Reading a Binder Interface: A Three-Helix Minibinder on a Bacterial SOUL Heme-Binding Protein

The target is a bacterial SOUL heme-binding protein, possibly a single domain of it. The structures and binding effects discussed here are all computed predictions, not measurements. Each design changes one or two residues of the running best, called the reference.

Target sequence: MLKHVAALASTLALSACSVFGVRSGTEEPRFEALGTEAGLEFRRYAPRLAAETVVPAPEEAARSEGFSRLARYIFGGNQGSARIAMTAPVAQDSMRIAMTAPVAQAATPSGYRIRFFLPAALRDPPAPLDARVTVVEVPAETVAVQRFTGLPSPEAVAEARRRLEAALPATRWVAAGEAVAWFYDPPWTIPALRRNEVAVPVVPR

Starting binder, 76 residues: QLTLDERVERHLREAAARKRELRARGDEEAIARLVDEVLERHRRINKEFFPEFMDNEEFVPGPSPEEREALLRMDR

The two are predicted to dock like this:
């Protein structure tokens, strides 16, 4: 009784975001830390599921629209609502998926690809109601990571990418894919509190 | 039309300038009121971009004391 309500409240509190960023306890994809070289962090990730949408808009607009589409998916814009409707009269928010961090952004020829990683325990995620949202598997990968703080303007993201690319040759790793930006705090977070990363897939030299 | 980020940077830059004026006068009560006004304006700006989320305390709870303190110390 109290634990069920507390668990829902704790899940919402863990997923709840303020203007100052994501509160503690928000799930992040797990990784094996491989150490630091040339100021870059290296991580190995297992496969992860993600909800994905591609937005054909300039970077900042695409980020906002993509976030909204994916937030709607995890907060009830999915086929899981039918199961709840069978067992509860009106409980759209009872089919919620916990929000995780980070939100991923990558440039594509068609616009910007935005992803929410899904909780690791969610092995069979519900189908999205929005045709623009798909569930995909992000394969296992090793990445080089450059951290940066502040507002992740297109210029700030590009600068972090350039710093990562400039440092990488001094390491035991070579780039094996395109850069992705990771935003650990929701878009309404005060800029000074925002935590961001650029990640590039790598393989050994 | 300004992007969300441009709207946010502009309003915070204006707030920082106003805070510096009030601090020079030693008006700590006005600074506290300014911080509340800044938080409210910040929510309104973001509501234009995320209308279904910004009024829901379960998704966007009110600021903690730590969050208010960050704005009080902001130098931009």
């Amino acid at each position: 009784m109290l634990k069920h309500v507390a668990a829902l409240a704790s899940t919402l509190a863990l997923s709840a975001c303020s203007v100052f960023g994501v509160r503690s306890g928000t799930e992040e994809p797990r990784f094996e830390a491989l150490g630091t070289e040339a100021g870059l962090e290296f991580r190995r990730y297992a496969p992860r599921l993600a909800a994905e949408t591609v937005v054909p808009a300039p970077e900042e607009a695409a980020r906002s629209e993509g976030f909204s589409r994916l937030a709607r998916y995890i907060f009830g814009g999915n086929q899981g609502s039918a199961r709840i409707a069978m067992t509860a009269p009106v409980a759209q928010d009872s089919m919620r998926i916990a929000m995780t961090a980070p939100v991923a952004q990558a440039a594509t020829p068609s616009g910007y690809r935005i992803r929410f990683f899904l909780p690791a325990a969610l092995r069979d995620p519900p189908a999205p109601l929005d045709a623009r949202v798909t569930v995909v598997e992000v394969p296992a990968e090793t990445v080089a990571v450059q951290r940066f703080t502040g507002l992740p303007s297109p210029e700030a993201v590009a600068e972090a990418r350039r710093r990562l690319e400039a440092a990488l040759p001094a390491t035991r790793w070579v780039a094996a894919g395109e850069a992705v930006a990771w935003f650990y705090d929701p878009p309404w977070t005060i800029p000074a509190l925002r935590r961001n990363e650029v990640a590039v897939p790598v393989v050994p030299r | 039309q300004l992007t969300l980020d441009e709207r946010v940077e502009r309003h915070l830059r204006e707030a920082a300038a106003r805070k510096r004026e009030l601090r020079a006068r030693g008006d700590e009560e006005a600074i506290a009121r300014l911080v509340d006004e800044v938080l409210e304006r910040h929510r309104r700006i973001n509501k234009e971009f995320f209308p279904e989320f910004m009024d829901n305390e379960e998704f966007v709870p009110g600021p903690s004391p730590e969050e208010r303190e960050a704005l009080l110390r902001m130098d931009r």

The starting design sits across two target helices and the loops beside them. From the binder's helix 1, D5 lies against target E60 and L151, V8 and L12 meet P191, and E9 meets L151. Binder helix 2 contributes H42, whose side chain hydrogen-bonds to the backbone of target W188, and N46, which rests on the same tryptophan. The long binder loop that follows brings in F50 and F53, which cover target S64, F67, S68, A71, F75 and W188, while E52 and E58 pair with the target arginines R72 and R96. Helix 3 of the binder lies near target F20 and I190.

1. The first design carries F50L/E58R, both in the binder's long loop. F50 packs against target S64, F67, P187 and W188; E58 forms a salt bridge with target R96. The F50L/E58R variant's engagement with the target likely fades, and the reference stays as it was. L50 keeps only P187 and W188, R58 finds no lasting partner, and the binder shifts, losing the E52 salt bridge to R72. A plausible reason is charge: an arginine cannot pair with R96 as a glutamate does. The two mutations are not separated.

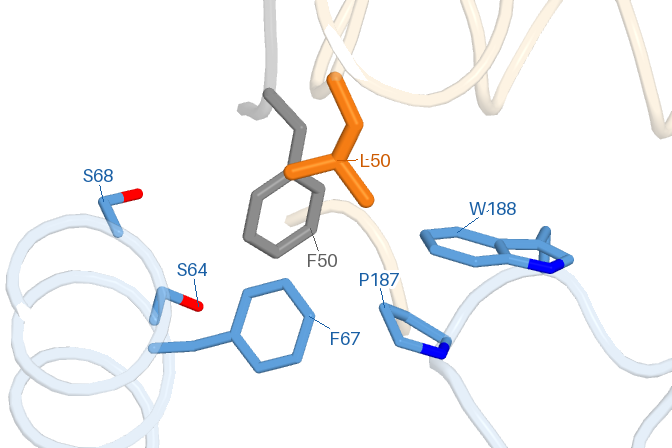
Close-up of F50L, with the old side chain in gray, the new one in orange and target residues S64, F67, S68, P187 and W188 in blue. These views use one predicted model apiece and draw its polar contacts as dashes; the text goes by what most predictions agree on, which may be fewer bonds.

2. The same two positions change again, now as F50D/E58F. The starting contacts are those just described: an aromatic ring against F67 and W188, and a negative charge facing R96. The model says F50D/E58F weakens the interface with the target, and by a large margin, so the reference is kept. The binder no longer settles into a trustworthy placement, which leaves no new contacts to read. Putting a charged aspartate where a greasy ring sat probably contributes, though the pair hides each mutation's share.

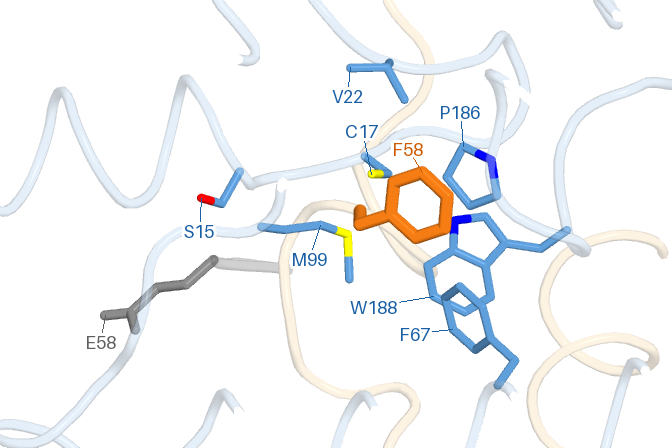
Close-up of E58F, with the variant laid onto the earlier design's pose, near target S15, C17, V22, F67, M99, P186 and W188.

3. This design combines D5A in helix 1 with P61F at the end of the long loop. D5 packs on target E60 and L151, although its negative charge sits close to that of E60. P61 touches target A16, C17 and S18. What happens to predicted binding with D5A/P61F is that it goes down, and the reference does not change. A5 has little left to offer E60 and L151, F61 gains no lasting contact, and the pose moves. Alanine relieves the like charges but is probably too small to fill the space.

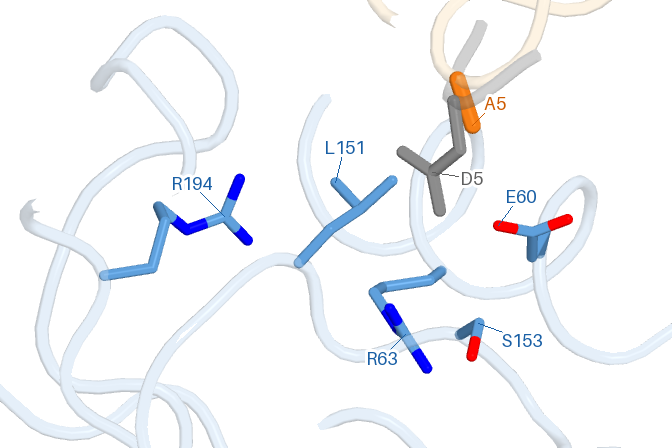
Close-up of D5A, with target residues E60, R63, L151, S153 and R194.

4. A single mutation, E66M, falls on binder helix 3. E66 has no lasting contact with the target. Against the reference, E66M is predicted to leave a better binder, and it becomes the new reference. M66 now packs on target L193, as does its neighbor E67, within a slightly shifted pose. Replacing a charge with a nonpolar side chain beside a leucine is a likely source of the gain.

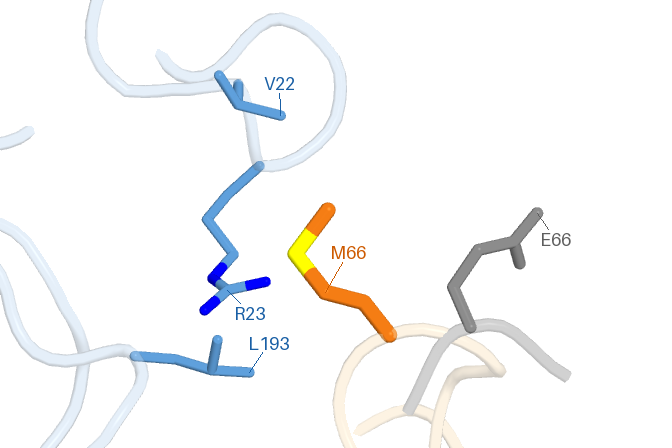
Close-up of E66M, with target residues V22, R23 and L193.

5. The next design joins V8P in helix 1 to N46Q in helix 2. V8 packs on target P191, and N46 rests on target W188. The V8P/N46Q variant's engagement with the target likely fades, and severely; the reference holds. No reliable placement emerges, so the new contacts cannot be described. Proline is a poor fit inside a helix, which makes V8P a reasonable suspect, but N46Q is not tested alone.

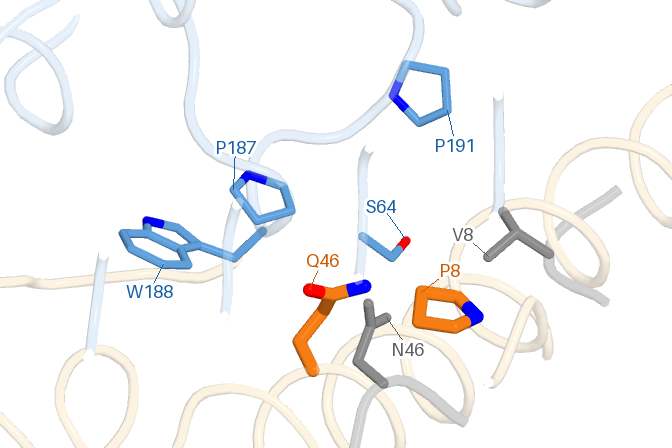
Close-up of N46Q and V8P, with target residues S64, P187, W188 and P191.

6. F59W swaps one aromatic residue for a larger one in the binder's long loop. In the reference, F59 packs on target A71, F75, M99 and W188. The model says F59W leaves the interface with the target about as strong as before, and the mutation is not carried forward. W59 exchanges A71 for I74 and keeps the other three neighbors. Both side chains are large and aromatic, which probably explains the small difference.

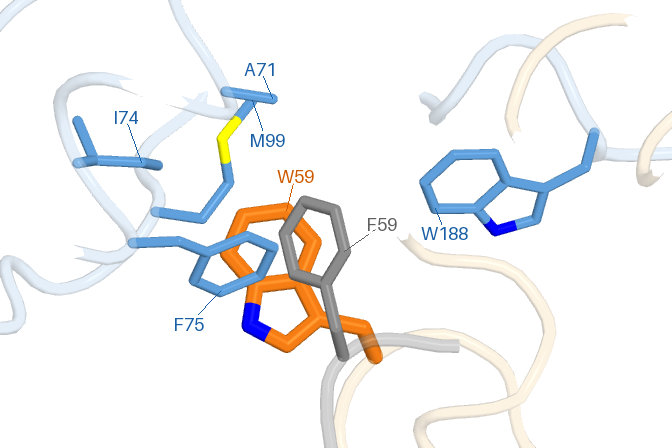
Close-up of F59W, with target residues A71, I74, F75, M99 and W188.

7. Here D5Y in helix 1 comes with F59L in the loop. In the current pose D5 packs on target E60 and L151 and forms a salt bridge with R63, with E60's like charge still nearby. F59 has the contacts given above. What happens to predicted binding with D5Y/F59L is that it goes up, and the pair becomes part of the reference. Y5 hydrogen-bonds to R63, reaches P152 and S153 as well as E60 and L151, and its own backbone hydrogen-bonds to E60. L59 gives up only A71. Tyrosine offers a broad surface without a charge to repel E60, a likely advantage, though the two mutations arrive together.

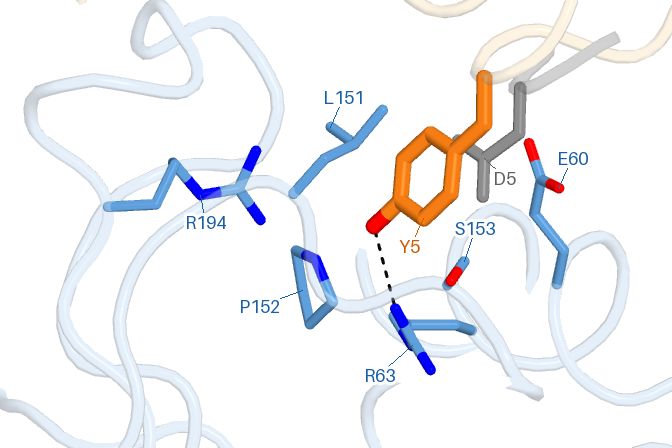
Close-up of D5Y, with target residues E60, R63, L151, P152, S153 and R194.

8. Two tyrosines enter at once: E9Y on helix 1 and M66Y on helix 3. E9 packs on target L151, and M66 on target L193. Against the reference, E9Y/M66Y is predicted to leave a much poorer binder, so neither mutation is kept. Y9 still packs on L151, but Y66 has only a marginal touch on L193, and the backbone hydrogen bond from Y5 to E60 disappears. These changes do not fully account for so large a drop.

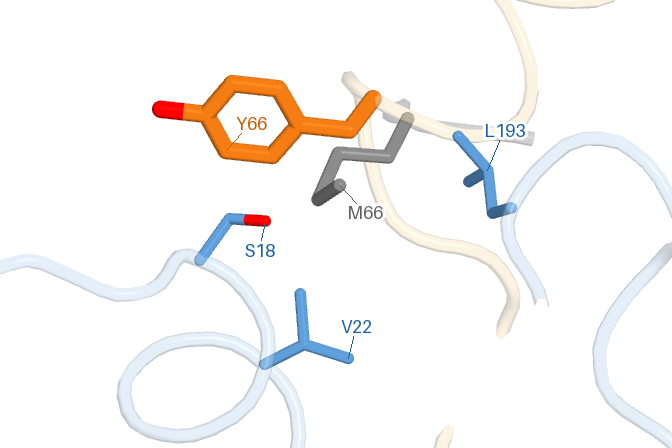
Close-up of M66Y, with target residues S18, V22 and L193.

9. F53P changes one loop residue. F53 packs on target S68, A71 and W188. The F53P variant's engagement with the target likely fades, and the reference is unchanged. P53 still meets A71 and W188 and picks up F67, so the contacts are altered more than abolished. Proline's smaller, non-aromatic side chain probably covers this surface less well.

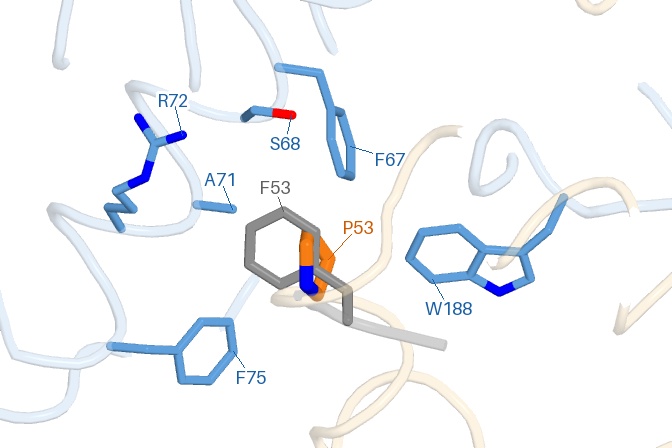
Close-up of F53P, with target residues F67, S68, A71, R72, F75 and W188.

10. E9H on helix 1 is paired with E52R in the loop. E9 packs on target L151; E52 packs on target R72 and forms a salt bridge with it. The model says E9H/E52R weakens the interface with the target considerably, and the reference remains in place. H9 loses most of its hold on L151, while R52 now places a positive charge near R72. That exchange of attraction for repulsion is a likely cause, although E9H may share the blame.

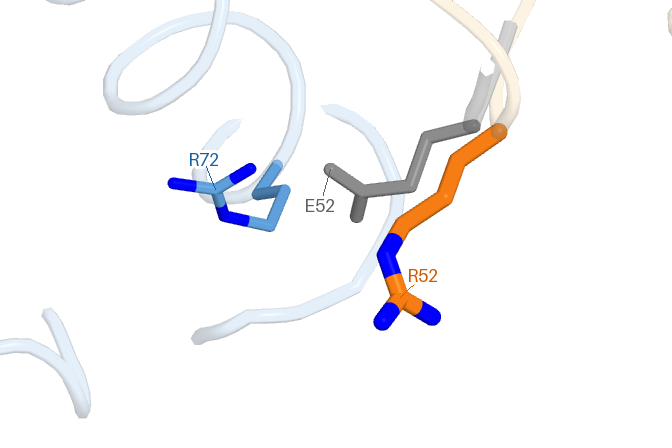
Close-up of E52R, with target residue R72.

11. N46Y puts an aromatic ring on helix 2, where N46 packs on target W188. What happens to predicted binding with N46Y is that it stays about where it was, and the reference keeps N46. Y46 adds packing on P187 and a side-chain hydrogen bond to that residue's backbone. Elsewhere, F53 loses its contact with W188 and L59 its contact with M99, so the gains and losses may offset each other.

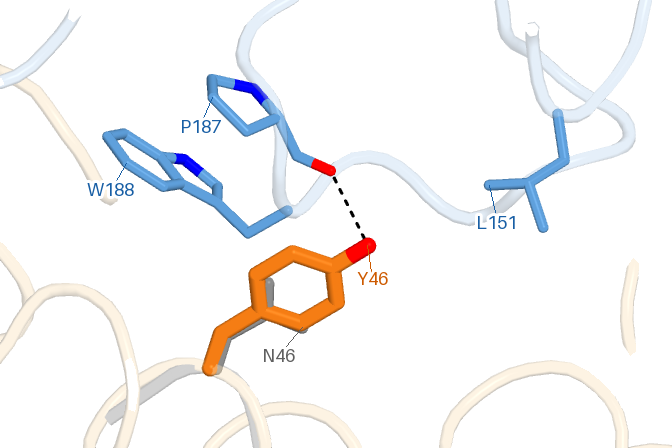
Close-up of N46Y, with target residues L151, P187 and W188.

12. E58Q in the loop is combined with E69S on helix 3. E58 forms a salt bridge with target R96, and E69 has no lasting contact. Against the reference, E58Q/E69S is predicted to leave a binder of about equal strength, and it is set aside. Q58 hardly meets R96, and S69 remains without a partner. The E58 salt bridge may therefore add little, provided E69S is not masking a loss.

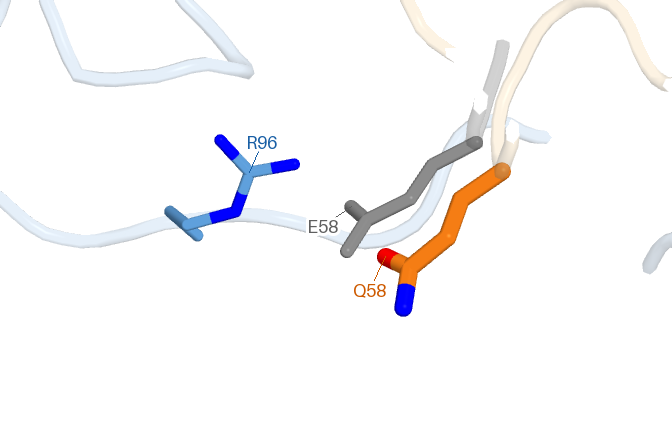
Close-up of E58Q, with target residue R96.

13. This design holds E58D in the loop and E67F on helix 3. E58 pairs with target R96, while E67 packs on target I190 and L193. The E58D/E67F variant's engagement with the target likely fades, and the reference stands. D58, with its shorter side chain, has no lasting contact, and F67 keeps L193 but not I190. The lost packing is a possible reason, but the pair leaves the split unknown.

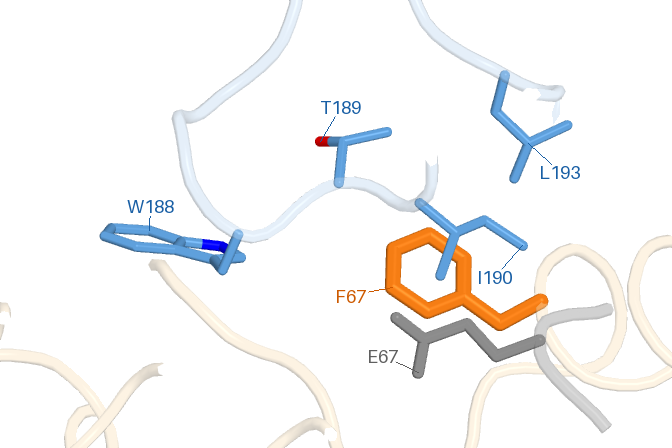
Close-up of E67F, with target residues W188, T189, I190 and L193.

14. N56D in the loop is made together with D75T near the binder's C-terminus. Neither N56 nor D75 has a lasting contact with the target. The model says N56D/D75T strengthens the interface with the target, and both mutations enter the new reference. D56 forms a salt bridge with target R96; T75 still touches nothing. Opposite charges meeting at R96 offer a natural explanation, though D75T is not tested separately.

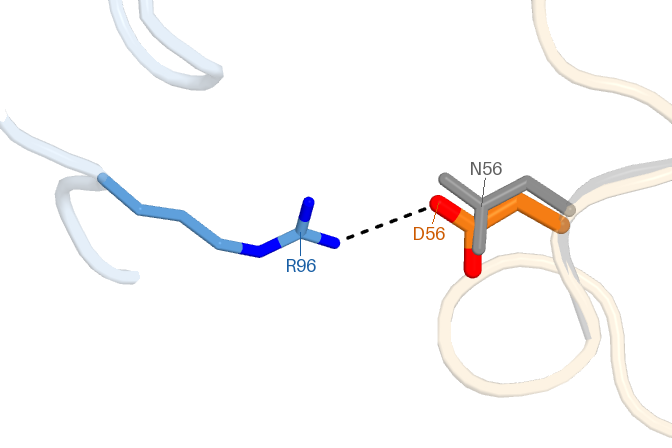
Close-up of N56D, with target residue R96.

15. Y5W on helix 1 joins H42I on helix 2. Y5 packs on target E60, L151, P152 and S153 and hydrogen-bonds to R63; the side chain of H42 hydrogen-bonds to the backbone of W188 and packs on I190. What happens to predicted binding with Y5W/H42I is that it goes down a long way, and the reference is retained. W5 still packs on E60, R63 and L151, but its hydrogen bond to R63 is gone. I42 barely reaches I190, and the pose shifts. Isoleucine's side chain cannot hydrogen-bond, so the loss at W188 probably matters, alongside any effect of Y5W.

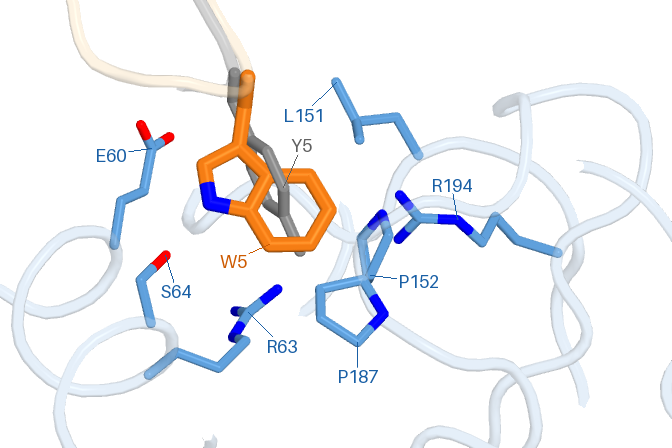
Close-up of Y5W, with the old binder laid onto the new pose, near target E60, R63, S64, L151, P152, P187 and R194.

16. M66A trims the helix 3 side chain that packs on target L193. Against the reference, M66A is predicted to leave the binder essentially unchanged, and M66 is kept. A66 has only a faint contact with L193, and V8 lets go of L151. Losing the E66 charge may thus matter more than the methionine's own packing.

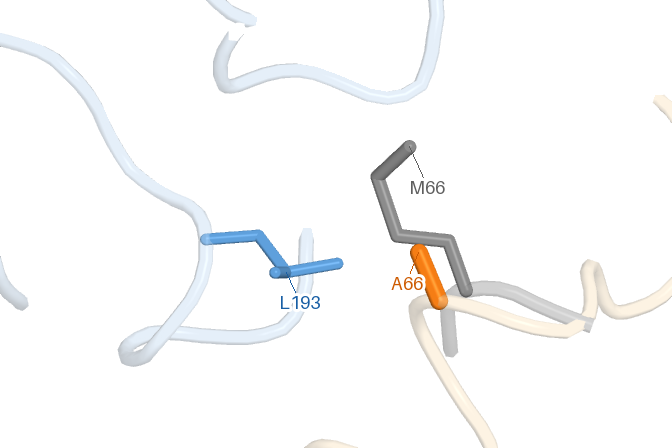
Close-up of M66A, with target residue L193.

The overall best is the design from paragraph 14, which carries D5Y, N56D, F59L, E66M and D75T relative to the start. It is predicted to bind far more strongly than the starting design.

Final binder: QLTLYERVERHLREAAARKRELRARGDEEAIARLVDEVLERHRRINKEFFPEFMDDEELVPGPSPMEREALLRMTR

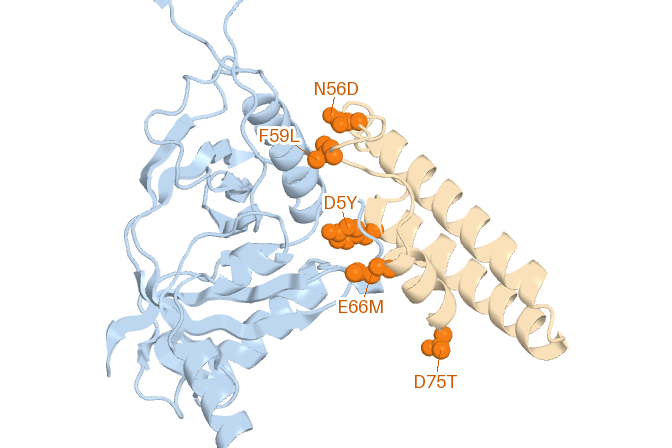
The whole final complex, with the target in pale blue, the binder in pale orange, and side chains that differ from the start as orange spheres.

What does this target want from a binder? The predictions favor a broad nonpolar patch framed by well-placed polar groups. In the binder's long loop, positions 50 and 53 cover the target surface around F67, A71 and W188, and both favor phenylalanine. The case is clearest at 53, where proline was tried alone; at 50, leucine and aspartate each came with a second mutation. Position 59 accepts phenylalanine or tryptophan about equally, and leucine appears in the best design.

Charge needs matching to the target's arginines. A negative residue at 52 suits R72, and an arginine there is best avoided. For R96, aspartate at 56 looks promising, while the glutamate at 58 seems dispensable in the one pair that replaced it with glutamine.

On helix 1, position 5 favors tyrosine, which can both pack and hydrogen-bond, over aspartate, alanine or tryptophan, though every comparison involved a partner mutation. Proline at 8 is a risk, and E9 is best left alone, since both designs that changed it fell sharply. On helix 2, H42 is worth keeping for its hydrogen bond to W188's backbone, while 46 tolerates asparagine or tyrosine. On helix 3, position 66 favors a nonpolar methionine or alanine over glutamate, and E67 is a sensible residue to retain beside I190 and L193.